The binder covered a surface made mostly of loops on a DUF6086 family protein from Streptomyces rubradiris. This patch included the target's N-terminal methionine, some neighboring polar and charged side chains, and a loop bearing a tyrosine and a tryptophan. The binder itself was a helical miniprotein of 93 residues.

Target sequence: MSINFDIGDETLWNPSNGAGRLFLRQVEVFEAELGLPSGIGPGKYWGDPSTLEVDPAVFARFTRGLVAWYCQTGHAVIHALSEGFAATVIALARRAGINVEMPEAGPGHVCGGSQSDVQVPGNPLASSASVVAALDTRARETDRWMAR

Starting binder sequence: MSKEEEVEAIGEKFFAKLEEYVETRGDEARLAELRPEIQELMREIIEKASIEDLEQLYKILSRMYINMKKRGIKNTEAIEEAIKMLEEKLESN

At the outset, binder residues V7, I45, A49, D53 and L57 surrounded target W46, while V22 and M64 lay against target M1. Polar contacts ran from binder E19 to target N17 and R21, from binder R63 to target D6 and T11, and from binder R71 to target N14.

All structures and outcomes were computed rather than measured, with each effect judged by comparing predicted interfaces. Every variant was made from the best design so far, called the incumbent, and compared with it.

## Variant 1: F15Y

F15Y left predicted binding essentially unchanged. In helix 1 of the binder, the phenylalanine had rested against target D48 and P49, and tyrosine did the same without finding a partner for its hydroxyl. Binder D53 also came into contact with target Y45. The starting design remained the incumbent.

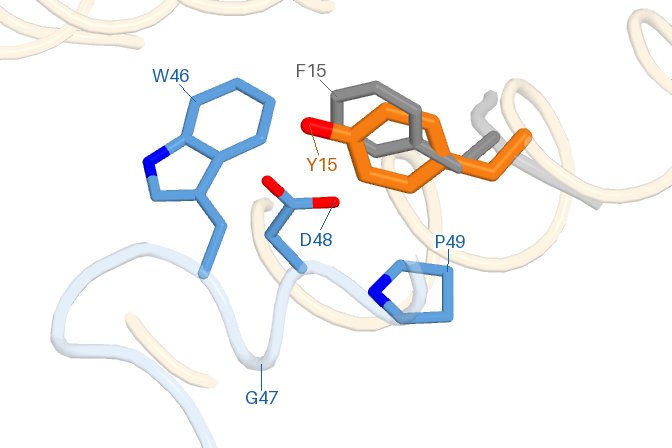
F15Y beside target W46, G47, D48 and P49, with the old side chain in gray, the new one in orange and target residues in blue. Dashes in these pictures mark polar contacts in a single prediction; only those that persist from model to model count as bonds in the text.

## Variant 2: E19D+N67S

E19D+N67S was predicted to impair binding severely and was discarded. Binder E19 had touched target M1, hydrogen-bonded to N17 and formed a salt bridge with R21, whereas binder N67, in helix 3, had only grazed target S2, N4 and N14. Both mutations shortened a polar side chain, perhaps putting partners out of reach. The complex could not be modelled reliably, however, and neither mutation could be singled out.

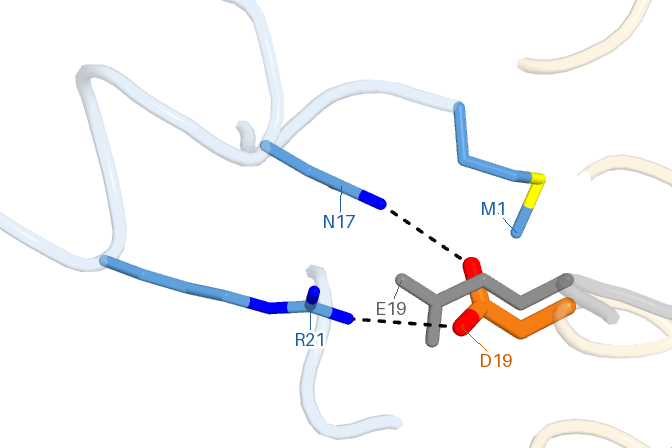
E19D with target M1, N17 and R21.

## Variant 3: R63L

With R63L, predicted binding was far weaker, and the incumbent stood. From helix 3, the arginine had lain against target N4, paired its charge with D6 and hydrogen-bonded to T11. Leucine offers neither a charge nor a side-chain donor, so the loss of these polar links probably explained why the binder no longer found a well-defined position.

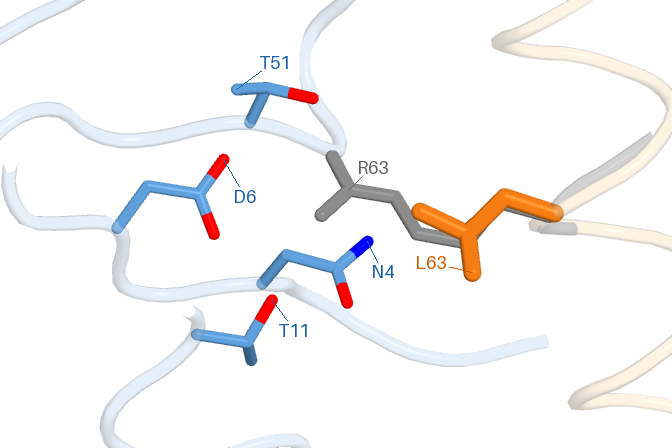
R63L laid onto the earlier design's pose, near target N4, D6, T11 and T51.

## Variant 4: F14L+M64Q

The modelled interface improved with F14L+M64Q, which became the incumbent. In helix 3, glutamine 64 kept the methionine's contact with target M1 and added hydrogen bonds to the target's S2 backbone and to S50. An amide on a long side chain plausibly suited this partly polar site. Binder L18 also replaced E19 against target M1.

Position 14, in helix 1, had no persistent target contact before or after. The new bonds pointed toward M64Q, but an indirect contribution from F14L remained possible.

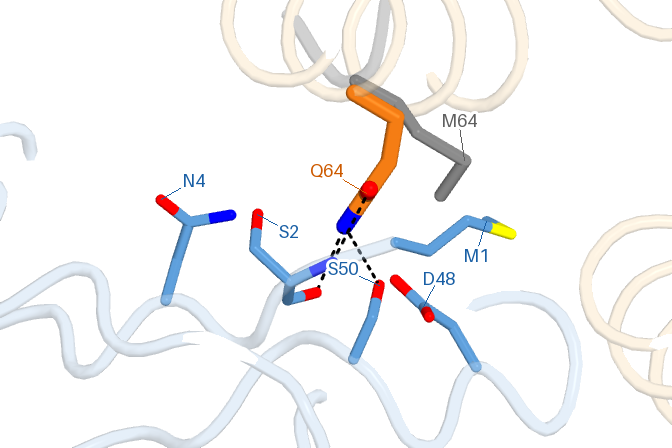
M64Q among target M1, S2, N4, D48 and S50.

## Variant 5: V7L

V7L was computed to be favorable and was carried forward. Both valine and leucine reached target W46 from helix 1, and the larger leucine may have fitted the broad indole ring more closely. Farther away, binder E23 gained a salt bridge with target R21 and binder M68 met target M1, suggesting a small adjustment across the interface.

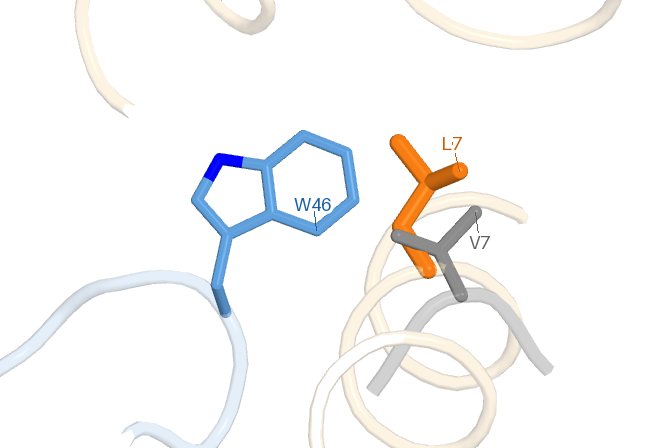
V7L next to target W46.

## Variant 6: D53T

Under D53T the modelled interface deteriorated, so aspartate stayed. Threonine still touched target W46, but the hydrogen bond from the binder's backbone at this position disappeared. A beta-branched residue near the start of helix 3 may have shifted the main chain. Binder A49 also lost target W46, and binder E23 lost its salt bridge. New contacts from binder F15 and I60 to the tryptophan-bearing loop evidently did not compensate.

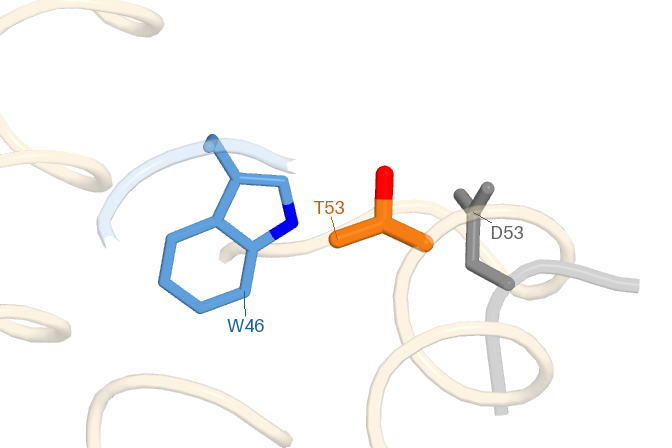
D53T alongside target W46.

## Variant 7: E12F+F15N+R63H

Predicted binding was much weaker for E12F+F15N+R63H, which yielded no dependable complex and was dropped. In the incumbent, E12 had touched target G47, and F15 had covered target D48 and P49. Histidine at binder position 63 was shorter than arginine and probably uncharged, making it a poor partner for target D6. Given the result for R63L, this was a likely cause, although the helix 1 mutations could also have contributed.

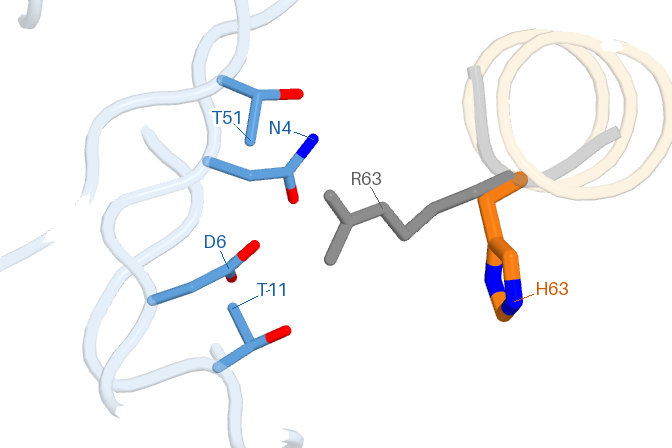
R63H superimposed on the earlier design's pose, with target N4, D6, T11 and T51.

## Variant 8: E12D+E19M+R71Q

E12D+E19M+R71Q was computed to be highly unfavorable and was not kept. It shortened the side chain beside target G47, removed the carboxylate that had engaged target N17 and R21, and replaced the helix 3 arginine that had hydrogen-bonded to target N14. Disturbing several polar sites together may have been too costly, but without a trustworthy placement of the binder, the actual losses could not be traced.

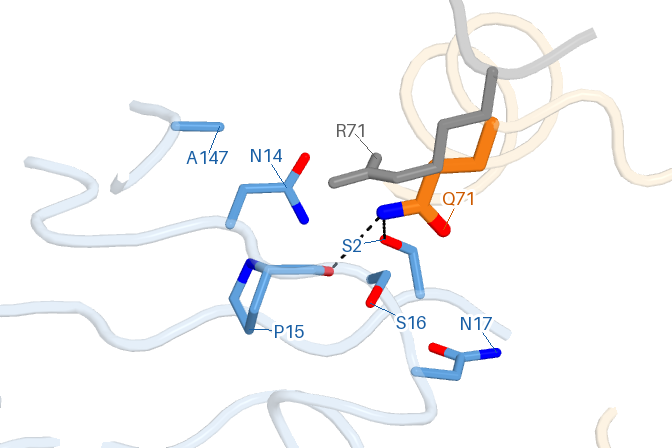
R71Q near target S2, N14, P15, S16 and N17.

## Variant 9: E19M+V22M+D53R

E19M+V22M+D53R made no appreciable difference to predicted binding, and the incumbent was retained. Binder M19 gave up the polar links to target N17 and R21 and joined binder M22 against target M1, as did binder F15. Binder R53 preserved both the contact with target W46 and the backbone hydrogen bond, while binder E8 gained a bond to the backbone of target G47.

Nonpolar contact may have offset the lost salt bridge. At least in this combination, binder E19 was dispensable, which argued against blaming E19M alone for variant 8.

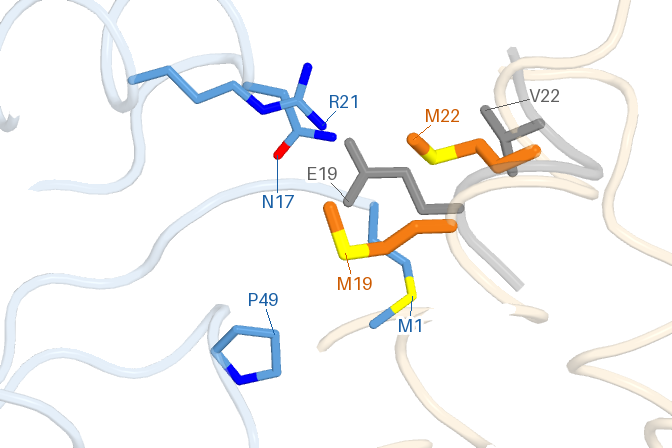
E19M and V22M with target M1, N17, R21 and P49.

## Variant 10: L7V+F15Y

L7V+F15Y was predicted to impair binding and was set aside. This time binder Y15 lay against target M1, P49 and S50 and hydrogen-bonded to N17, and binder E8, I60 and R63 gained contacts too. Valine still reached target W46, but the binder E23 and M68 contacts that had arrived with leucine vanished. Since V7L had helped and F15Y had earlier been neutral, the return to valine was the likelier cause.

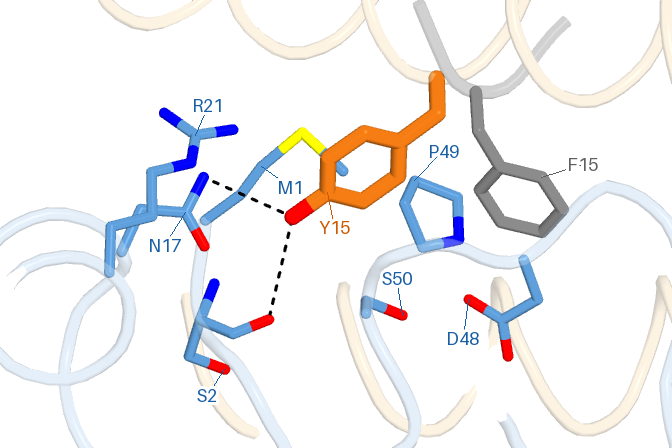
F15Y amid target M1, N17, D48, P49 and S50.

## Variant 11: L7M+Q64R

Predicted binding was weaker with L7M+Q64R, and neither mutation was adopted. Methionine maintained the contact with target W46. Arginine kept target M1 and S50 and added a salt bridge with D48, but lost the hydrogen bond to the S2 backbone. Elsewhere, binder N67 bonded to target N4 and binder E23 parted from target R21. Either a more flexible residue at position 7 or a bulkier one at 64 could have outweighed the new charge pair.

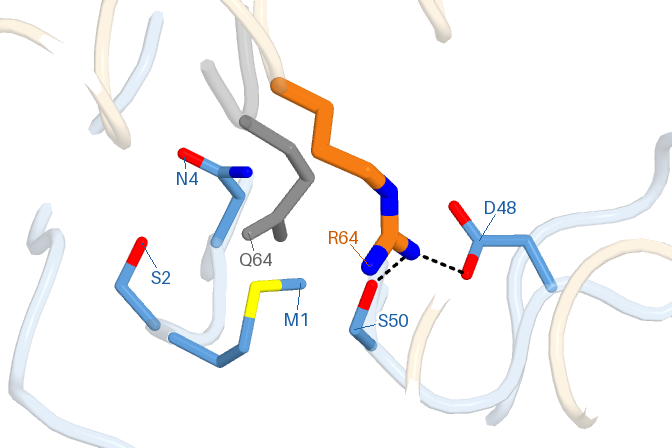
Q64R facing target M1, S2, N4, D48 and S50.

## Variant 12: E12R

E12R was computed to be about neutral, leaving the incumbent in place. Arginine lay against target G47 just as glutamate had, and no other contact changed. Tolerance of a full charge reversal suggested that this helix 1 position contributed little through its charge.

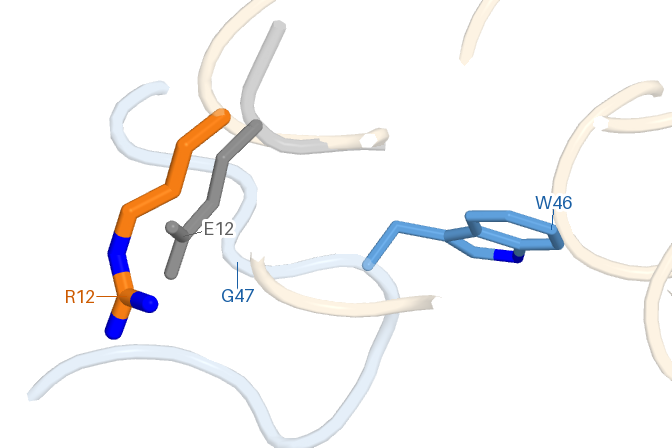
E12R beside target W46 and G47.

## Variant 13: E23Q+R63P

The modelled interface deteriorated sharply with E23Q+R63P, which was rejected. The mutations removed the binder charges that had paired with target R21 and D6, and no reliable arrangement of the complex emerged. Proline, lacking a backbone amide hydrogen, may also have distorted helix 3. The result agreed with the other replacements of R63, though the share due to E23Q was unknown.

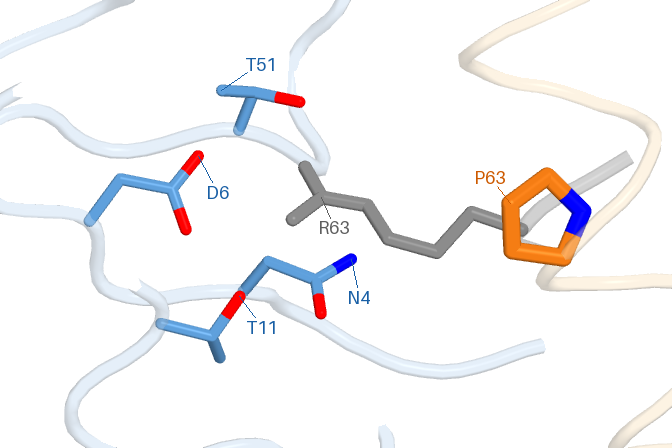
R63P placed on the earlier design's pose, near target N4, D6, T11 and T51.

## Variant 14: E8N+N67T+M68W

E8N+N67T+M68W made predicted binding far weaker, so the incumbent held. Binder E8, in helix 1, had only brushed target W46 and G47, whereas asparagine settled against both and hydrogen-bonded to their backbone. In helix 3, threonine kept the bond to target N14 and tryptophan kept the contact with target M1. Binder R63, Q64 and R71 gained contacts, while binder E23 lost its salt bridge.

These contacts did not explain so large a decline. Crowding by tryptophan or threonine's poor fit in a helix were possible reasons.

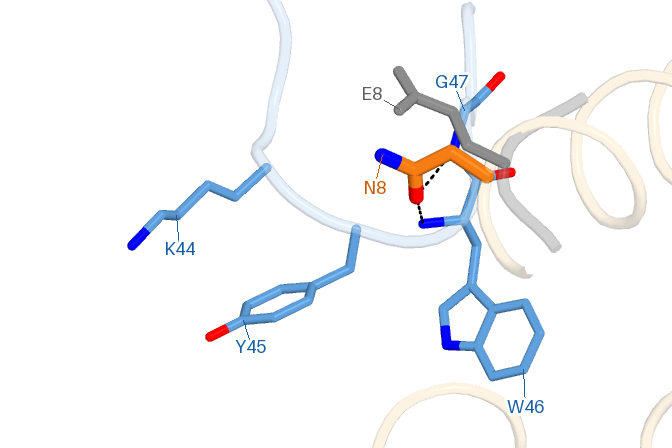
E8N with target K44, Y45, W46 and G47.

## Variant 15: E12R+R71H

E12R+R71H was predicted to improve binding and became the incumbent. Binder R12 again touched target G47. Histidine 71 preserved the hydrogen bonding to target N14, including its backbone, and also lay against P15. Nearby, binder N67 moved its hydrogen bond to target N4 while still touching N14, and binder K70 bonded to the backbone of target R148.

Because E12R alone had been neutral on the same incumbent, R71H probably made the difference. Its compact ring could offer polar atoms to the asparagine and a flat face to the proline.

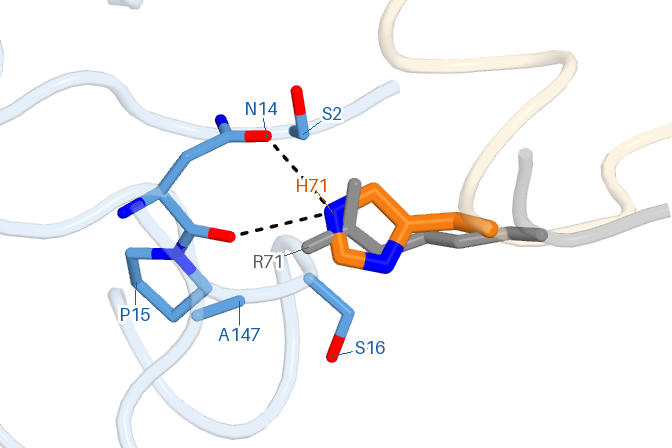
R71H near target S2, N14, P15, S16 and A147.

## Variant 16: E8N+D53E+Q56I

Predicted binding was stronger with E8N+D53E+Q56I, and all three mutations were carried forward. Binder N8 again nestled against target W46 and G47 and bonded to their backbone, a role suited to an amide. Binder E53 kept its backbone hydrogen bond to target W46 but no longer leaned on that residue, and I56 offered target Y45 a more hydrophobic neighbor than glutamine had.

No single mutation could be credited. Still, the presence of E8N here suggested that the trouble in variant 14 lay with N67T, M68W or their combination.

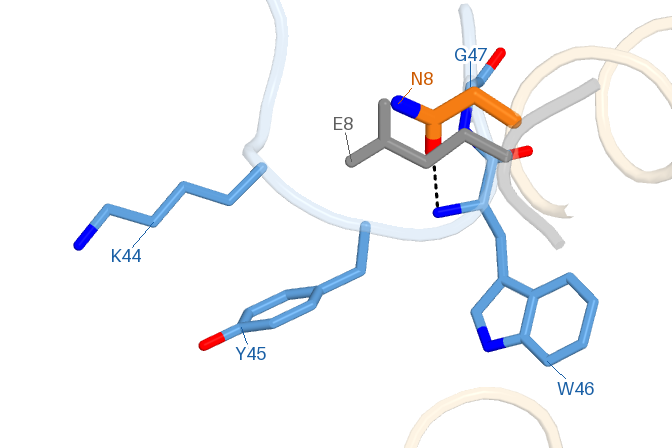
E8N alongside the target loop from K44 to G47.

## Variant 17: Y58L+I73V

With Y58L+I73V, predicted binding stayed about level, and the incumbent was kept. Binder position 58, in helix 3, made no lasting target contact as either residue. Shortening binder loop residue I73 to valine removed its contact with target M1, which apparently mattered little, perhaps because other side chains already enclosed that methionine.

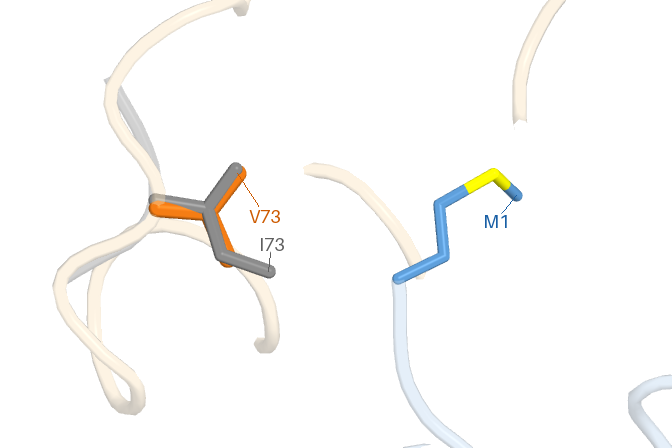
I73V with target M1.

## The resulting design and its interface

The best design was variant 16, which carried V7L+E8N+E12R+F14L+D53E+Q56I+M64Q+R71H relative to the start. Its predicted binding was far stronger than that of the starting design, and its interface was modelled with confidence.

Final binder sequence: MSKEEELNAIGRKLFAKLEEYVETRGDEARLAELRPEIQELMREIIEKASIEELEILYKILSRQYINMKKHGIKNTEAIEEAIKMLEEKLESN

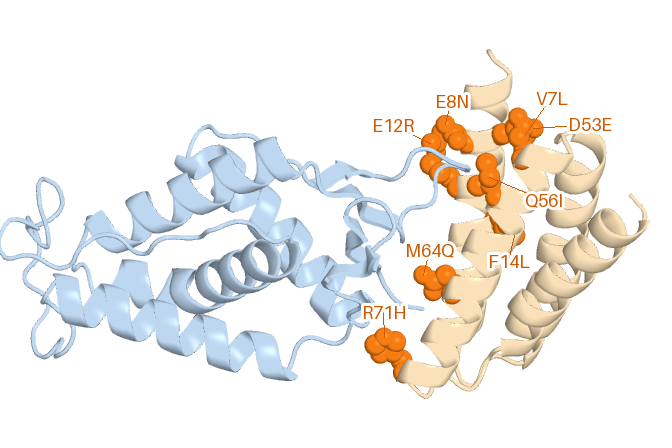
The whole final complex, with the target in pale blue, the binder in pale orange and side chains that differ from the start as orange spheres.

The predictions favored a binder that combined nonpolar enclosure with hydrogen bonding. Around target W46, that meant leucine at binder position 7, supported by I45, A49 and L57, and a backbone hydrogen bond from position 53, which aspartate, glutamate and arginine all preserved. Binder N8, E53 and I56 were favored as a set along this loop, while binder F15 covered target D48 and P49. Around target M1, the preferred arrangement placed the binder's nonpolar L18 and M68 beside Q64, whose amide reached target S2 and S50.

On the polar part of the site, the predictions most clearly favored arginine at binder position 63, facing target D6, T11 and T51, since every variant that replaced it fared far worse. Histidine was preferred at binder position 71, against target N14 and P15. Binder E19 and E23 complemented target R21, although E19 could be exchanged in one combination, and binder positions 12, 58 and 73 tolerated some change.

The choices to avoid, by these predictions, were replacing R63, placing threonine at 53 and returning to valine at 7. The combinations L7M+Q64R, E19D+N67S and E12D+E19M+R71Q, and the one containing N67T+M68W, were also disfavored, though their individual mutations could not be blamed with certainty.